The starting design was a 72-residue minibinder with three helices, the first and third of which lay along a helix of its target, CASP8 and FADD-like apoptosis regulator from Neognathae.

Target sequence: MTKCQVPAVLIHQIEEELDKEEDEMMVFLCRDLAPDLATAGLKELLVALNERDKLSLLGLSELLYRVKRYDLLRRILKTEKTTVEANLTRNPRLVPDYRVLMVEINENLEKEEVSSLVFLLRDFAPRMKMAKDKSFLRLVIELEKLNLVAPNQLDLIENCFRNIHRIDLIKKIEKYKQEGKILLHCLVLIVRVRCSLTKDKATSQSICMLQRIGLFKQVLYHSVFLFVFLFNFQLSYPPFVLSLCM

Starting binder sequence: SDEYPGESEEEKKDRRELKESMYKFFPLVASKQGVAIANYLKEQFEKMYKKKPVLELAKIAQPIVIRFILLN

Backbone model:
């Protein structure tokens, strides 16, 4: 009862109001939150996230905002587009930027352009199972399964967009990449400073490996335990800890 | 004014670079996790910046940046 659960009636009302394309977008936006539920429908997915304490009213409002159902924000969640926009700058986000990027691209592609992408990808993914009317988001999921597309691996898609003359979509991808470059530079610099001042040979080798392979996420796996401990213990924000339960 | 007593020239350079990187980092925190969290982290960094050697600043900053990357 102290859990920050979303009432089931709200999930039901929203699912009833979404069309098939909007359902697909919302399922895609949530993909990283429950990878084990890749085949679930939207209702089952939202219920599962709610039971796992991964869904809050803020998170649900974020999902509706991302599929542009501002009418449902007002009618069902009793909030406004502008309030949700403000909350997105003030609170932790439910949806990764990578997923937001792909939904934005999906909204900007015509059916003929998606067909062209499928054709262009025949040489790279000949075993890819593609229905004639497959959406861009379903295409992205298949490419992810084949390890051809990832949050840090978008060159294949950029090349496809170049071939269909969608430079505007390439620019969206490059903006997304710029934020990743800032974070990587920040992390590499921090580790370099610690390495040079401690004269630790193992730390120096780790920096060199990160710079050579560009895979800072592997370093993060080894630090995840310390990271969770420090944030839960040293850097907790008492008002924000309560809101994060949402 | 960006110096900590007794630091070498290498440490002074590292201190400047760390400050510059963290100031690029805090706007990303504001964008993704909210202005209140970003301002809190920035204020804590600024308080510690003049009171701690650069190695200690780096040790404090690392888990903050790592958590942000993992959550976003």
């Amino acid at each position: 009862m102290t859990k920050c659960q979303v009432p089931a009636v709200l999930i039901h009302q929203i699912e009833e109001e979404l069309d098939k394309e909007e359902d697909e977008m919302m399922v895609f936006l949530c993909r990283d939150l429950a990878p084990d539920l890749a085949t679930a429908g939207l209702k089952e997915l939202l219920v599962a996230l709610n039971e796992r304490d991964k869904l809050s009213l803020l998170g649900l409002s974020e999902l509706l905002y991302r599929v542009k159902r501002y009418d449902l924000l007002r009618r069902i969640l009793k909030t406004e587009k502008t309030t949700v926009e403000a909350n997105l700058t003030r609170n932790p986000r439910l949806v990764p930027d990578y997923r937001v990027l792909m939904v934005e691209i999906n909204e900007n592609l015509e059916k003929e352009e998606v067909s062209s992408l499928v054709f262009l990808l025949r040489d790279f993914a000949p075993r890819m199972k593609m229905a004639k009317d497959k959406s861009f988001l379903r295409l992205v999921i298949e490419l992810e399964k084949l390890n051809l597309v990832a949050p840090n691996q978008l060159d294949l898609i950029e090349n496809c967009f170049r071939n269909i003359h969608r430079i505007d979509l390439i620019k969206k991808i490059e903006k997304y990449k710029q934020e990743g470059k800032i974070l990587l530079h920040c992390l590499v610099l921090i580790v370099r400073v610690r390495c040079s001042l401690t004269k630790d040979k193992a730390t120096s080798q780790s920096i060199c490996m990160l710079q050579r392979i560009g895979l800072f996420k592997q370093v993060l796996y080894h630090s995840v335990f310390l990271f969770v401990f420090l944030f839960n213990f040293q850097l907790s924000y008492p008002p924000f800890v309560l809101s994060l339960c949402m | 004014s960006d110096e900590y007593p007794g630091e070498s020239e290498e440490e002074k350079k590292d201190r400047r670079e760390l400050k510059e990187s963290m100031y690029k980092f805090f706007p990303l925190v504001a964008s993704k996790q909210g202005v209140a969290i970003a301002n809190y982290l920035k204020e804590q960094f600024e308080k510690m910046y003049k009171k701690k050697p650069v190695l200690e600043l780096a040790k404090i900053a690392q888990p903050i940046v790592i958590r942000f990357i993992l959550l976003n």

Every structure and every effect on binding described here was computed, not measured. The binder's Phe25, Leu28, Phe68 and Ile69 gathered around target Leu183, while its Ala61, Gln62 and Val65 covered target Ile190. Salt bridges flanked this hydrophobic strip, from binder Glu17 to target Arg192 and from binder Lys32 to target Asp97 and Glu179. Each swap was made in the best binder so far, called the parent sequence.

The first swap, K59I, replaced a helix 3 lysine that rested against target Arg194. The predicted consequence was weakened binding, and the swap was dropped. The design had no reliable placement on the target, so its contacts could not explain the loss.

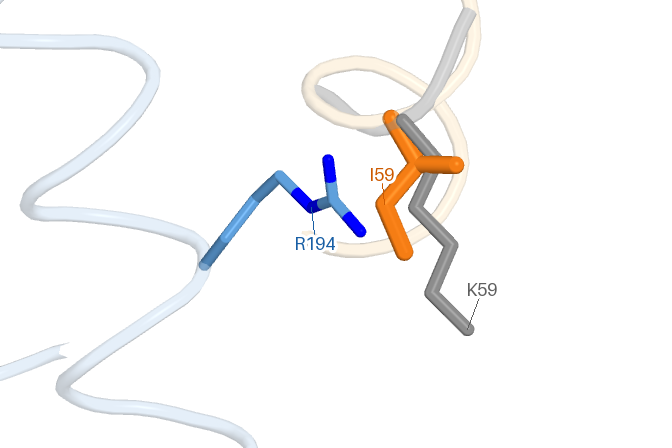
K59I overlaid on the parent pose near target Arg194, with the old side chain gray, the new one orange and target residues blue. The close-ups each come from a single predicted structure, whose polar contacts are dashed; a bond that most other predictions lack is treated as absent in the text.

Q33A shortened a helix 1 glutamine that only grazed target Thr89, Arg90 and Asn91. This design was a weaker predicted hit than the parent sequence, which was kept. Its position was uncertain, and those light polar contacts may have mattered more than they appeared to.

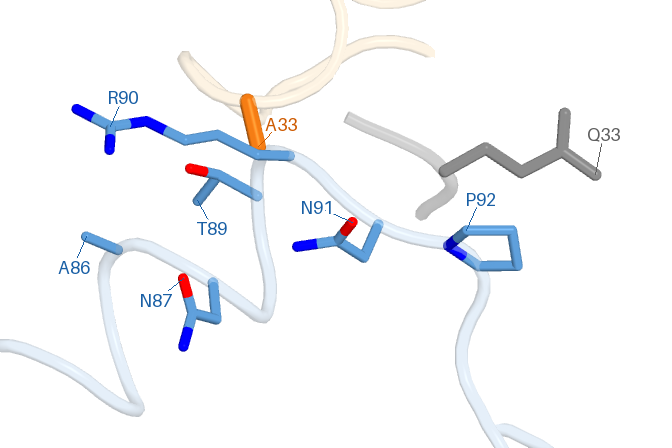
Q33A overlaid on the parent pose, near target Thr89, Arg90 and Asn91.

I69L moved the branch point of a helix 3 side chain that sat against target Leu183. The modelled hold on the target loosened, and Ile69 stayed. No dependable pose emerged. Since both residues are hydrophobic and equal in size, shape was the likelier cause.

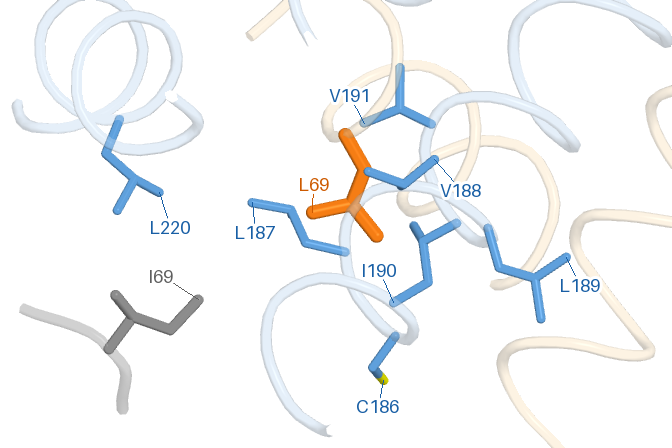
I69L overlaid on the parent pose, with target Cys186, Leu187 and Ile190.

E17Q neutralized the helix 1 glutamate that paired with target Arg192 and leaned on Leu189. Predicted binding weakened, so the swap was discarded. The binder could not be placed with confidence. Glutamine keeps roughly the same shape, which pointed to the missing salt bridge as the cost.

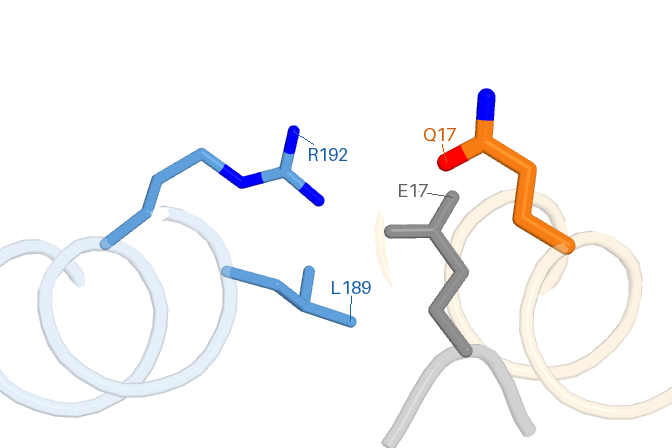
E17Q overlaid on the parent pose, beside target Leu189 and Arg192.

N72E put an acid at the binder's last position, where asparagine had brushed target Asp97. The design came out as a weaker predicted hit than the parent sequence and was set aside. Its pose was unresolved, though repulsion between the glutamate and target Asp97 was a plausible reason.

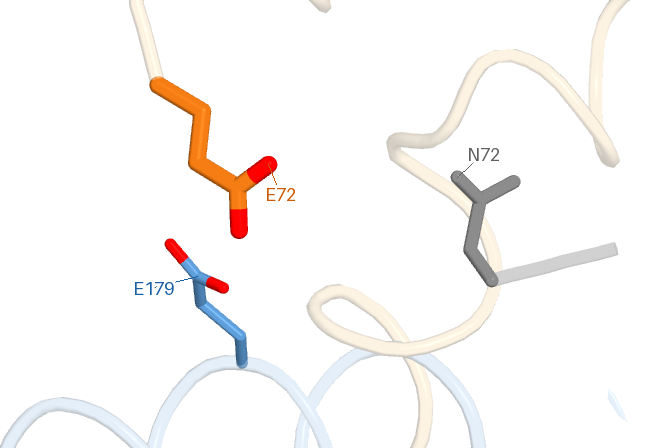
N72E overlaid on the parent pose, with target Glu179.

R67F placed an aromatic ring on helix 3, replacing an arginine with no consistent target contact. The computed hold loosened, and Arg67 remained. There was no trustworthy pose afterward and no lost contact to account for the result.

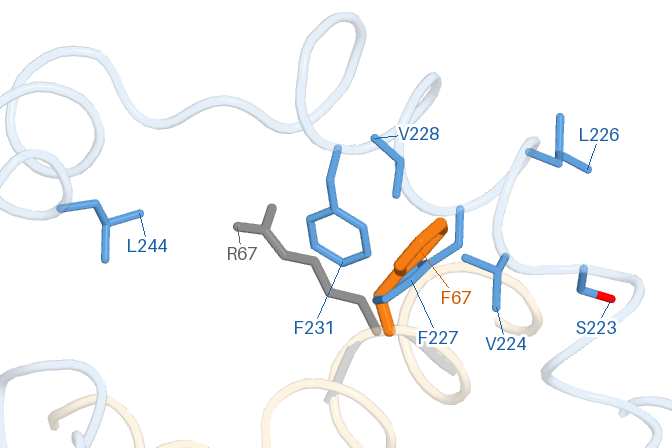
R67F overlaid on the parent pose, with target Phe227, Phe231 and Leu244.

F68A removed a helix 3 ring that lay against target Leu183. Predicted binding was essentially preserved, and the parent sequence stood. Ala68 scarcely reached Leu183, but binder Asn72 now settled against it, perhaps making up for part of the missing ring.

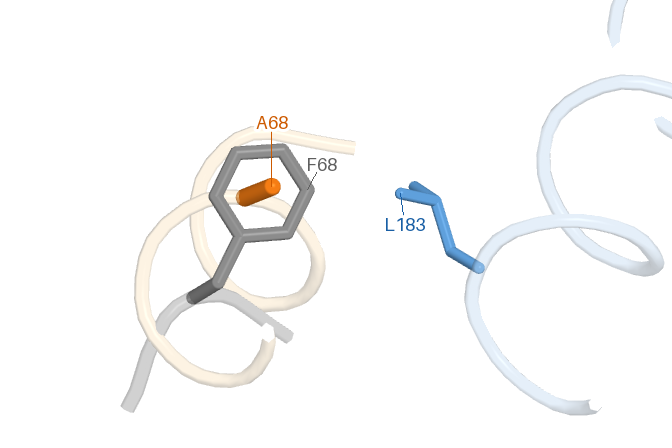
F68A beside target Leu183.

I66H brought a more polar ring to helix 3, where isoleucine had met target Leu187. The result was a weaker predicted hit than the parent sequence and was not kept. No clear binding arrangement appeared. Histidine was probably a poorer partner for leucine, which offers its nitrogens no side-chain hydrogen bond.

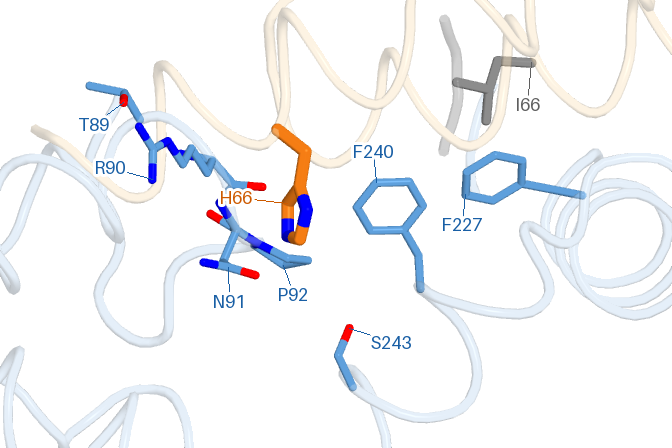
I66H overlaid on the parent pose, with target Thr89 to Pro92, Phe227 and Phe240.

G34T replaced the loop glycine after helix 1, whose backbone hydrogen-bonded to that of target Thr89. The predicted hold slackened, so Gly34 stayed. The design lacked a convincing pose. Glycine permits backbone angles that threonine resists, and this turn may have needed them.

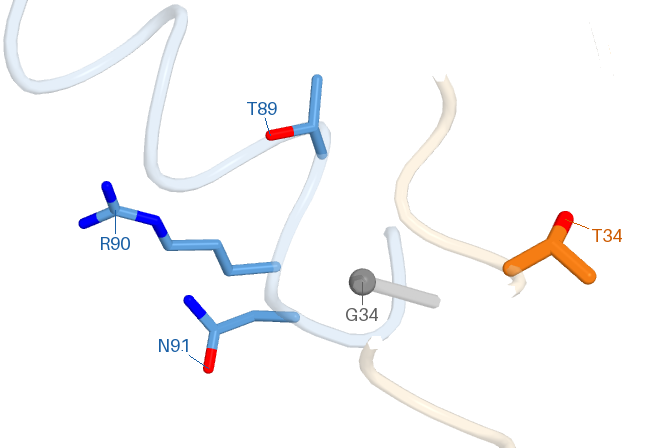
G34T overlaid on the parent pose, near target Thr89, Arg90 and Asn91.

I37R put a long, positive side chain on helix 2, where isoleucine had made no lasting target contact. The predicted consequence was strengthened binding, and this design became the parent sequence. Arg37 hydrogen-bonded to the backbone of target Leu244, and the pose shifted. Binder Gln44, Met48 and Pro63 now met target Leu244, Phe240 and Cys245, respectively. Arginine is well suited to reaching exposed backbone carbonyls, and it seemed to have drawn the target's C-terminal segment into the interface.

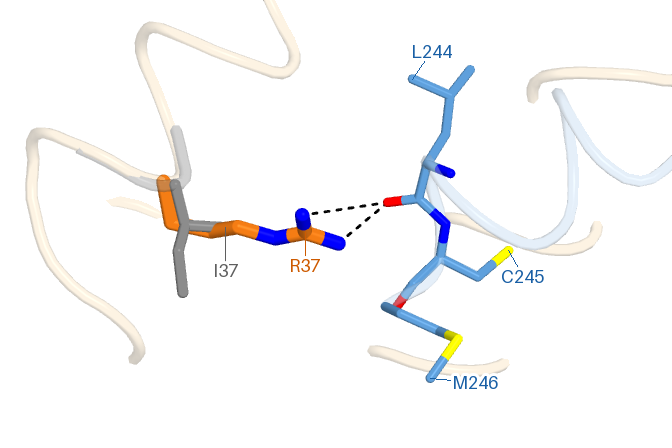
I37R with the old binder laid onto the new pose, beside target Leu244, Cys245 and Met246.

K32F replaced the helix 1 lysine that bridged to target Asp97 and Glu179 while sitting near the like charge of Arg93. This was a far weaker predicted hit than the parent sequence and was dropped. The binder had no reliable placement. The salt bridges were probably worth much more than any relief from repulsion.

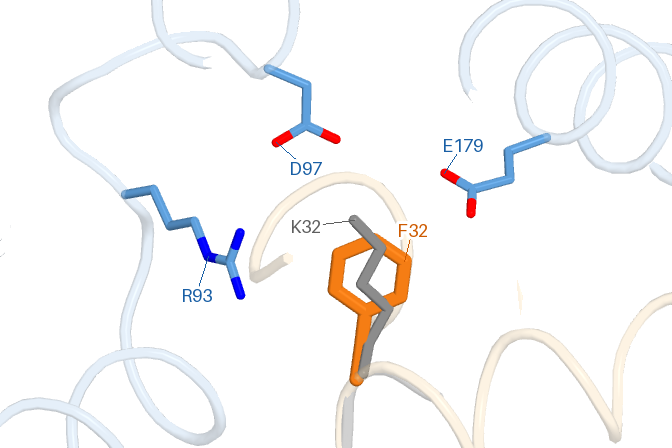
K32F overlaid on the parent pose, among target Arg93, Asp97 and Glu179.

N72W enlarged the terminal asparagine, which at this stage skimmed target Arg93 and Asp97. The modelled hold tightened, and the swap joined I37R in the parent sequence. Trp72 hydrogen-bonded to target Asp97 and lay against it as well as Tyr176, Glu179, Gly180 and Leu183. Binder Val65 and Ile66 picked up target Ile190 and Leu187, while binder Leu18 left target Leu189. The broad indole likely covered surface that asparagine was too small to reach.

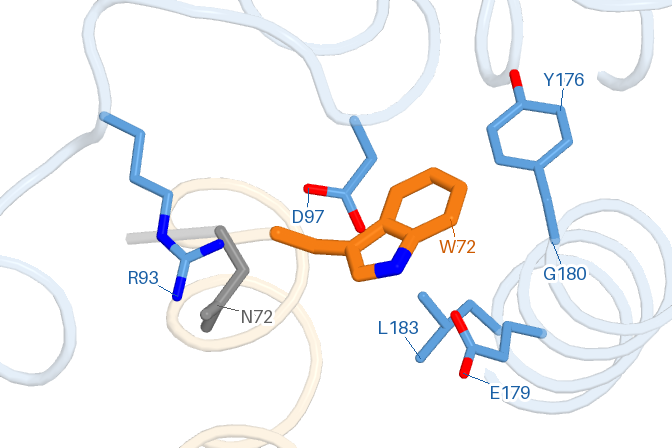
N72W with target Arg93, Asp97, Tyr176, Glu179, Gly180 and Leu183.

K59I was tried again, with the lysine now resting on target Tyr237 as well as Arg194. Predicted binding strengthened greatly, and the swap was carried forward. Ile59 kept both partners, and binder Leu18, Val54 and Ala58 gained contact with target Leu189, Val193 and Ile190, respectively. Binder Leu71 lost target Pro92, and Trp72 gave up target Asp97, suggesting that its hydrogen bond there was dispensable. Isoleucine may have fitted against the tyrosine ring without setting a positive charge beside Arg194. Because the same swap had hurt the starting design, its benefit apparently depended on the setting created by the swaps kept since.

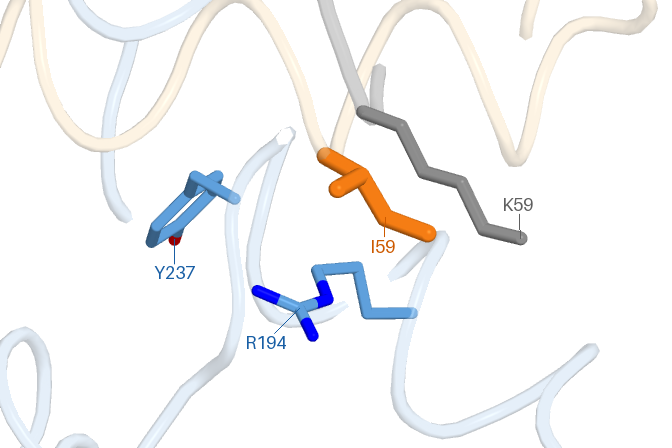
K59I beside target Arg194 and Tyr237.

F25Y added a hydroxyl to the helix 1 ring lying on target Leu183. The design was a weaker predicted hit than the parent sequence, so Phe25 was retained. Tyr25 still touched Leu183, and the contacts did not explain the decline. A cost for partly burying the hydroxyl was one possibility.

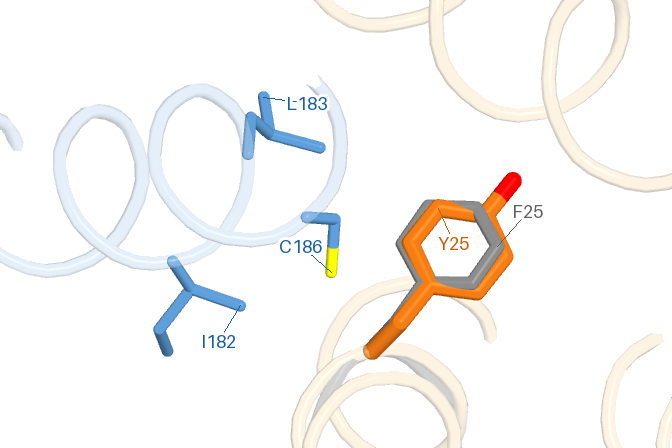
F25Y near target Ile182, Leu183 and Cys186.

D14Y replaced a helix 1 aspartate that formed a salt bridge with target Arg192 and touched Val193. The computed hold was about unchanged, and the swap was not adopted. Tyr14 spread over target Arg192, Val193, Ser196 and Leu197 and hydrogen-bonded to Ser196. However, the bridges from binder Asp14 and Glu17 to Arg192 were gone, and binder Val54 lost target Val193. The gains and losses seemed to cancel.

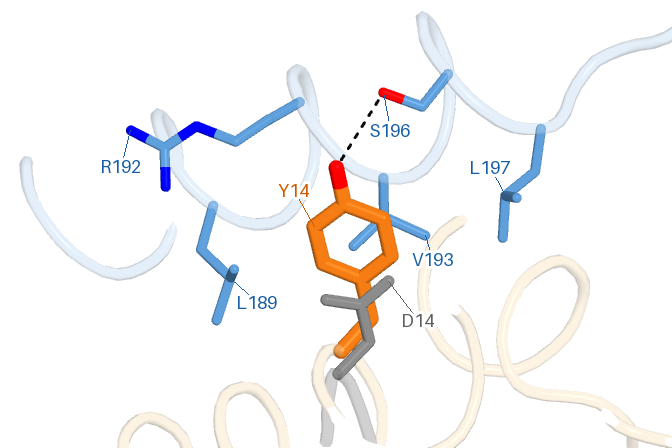
D14Y with target Leu189, Arg192, Val193, Ser196 and Leu197.

I60F enlarged a helix 3 residue that sat against target Val241. Predicted binding was roughly preserved, leaving the parent sequence in place. Phe60 reached target Leu244 instead, while binder Leu41 and Gln44 lost that residue and binder Leu18 lost target Leu189. Binder Gln62 gained packing and a hydrogen bond with target Tyr237, and binder Pro63 took over Val241. The ring appeared to redistribute contacts without a net benefit.

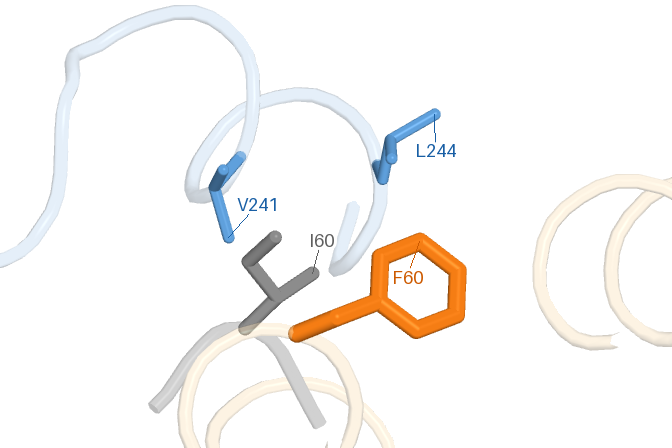
I60F beside target Val241 and Leu244.

V65D introduced a charge on helix 3, where valine covered target Cys186 and Ile190. This design was a far weaker predicted hit than the parent sequence and was discarded. No credible pose remained, probably because a carboxylate would have to shed water against a nonpolar surface.

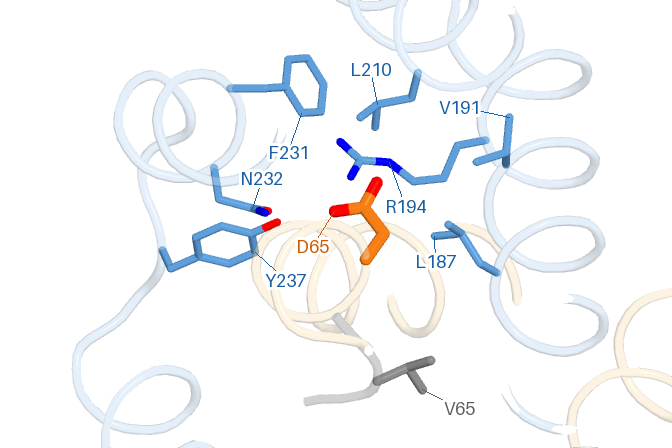
V65D overlaid on the parent pose, with target Leu187, Val191, Arg194 and Tyr237.

The best design carried I37R, K59I and N72W. It was predicted to bind far better than the starting design, with a confidently modelled interface.

Final binder sequence: SDEYPGESEEEKKDRRELKESMYKFFPLVASKQGVARANYLKEQFEKMYKKKPVLELAIIAQPIVIRFILLW

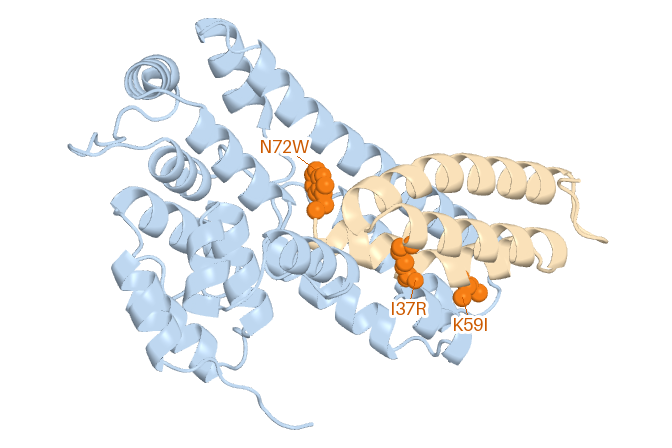
The whole final complex, with the target pale blue, the binder pale orange and the side chains that differ from the start as orange spheres.

Overall, the predictions favored nonpolar cover for the target's Leu183, Cys186, Leu187 and Ile190, supplied by binder Phe25, Val65, Ile66 and Ile69. Around that strip they favored complementary charges, with binder Lys32 facing target Asp97 and Glu179, and binder Glu17 facing target Arg192. The gains came from an arginine at binder position 37 reaching the target's C-terminal backbone, a large aromatic at 72 against target Tyr176 and Leu183, and, once those were present, an isoleucine at 59 against target Arg194 and Tyr237.

Binder positions 14, 60 and 68 tolerated the swaps tried without improving. The predictions argued against adding polarity at 25, 65 or 66, reshaping Ile69, placing an acid at 72, or disturbing Glu17, Gln33, Gly34 or Arg67. They argued most strongly against putting a charge in place of Val65 and against trading the salt bridges of Lys32 for a hydrophobic ring.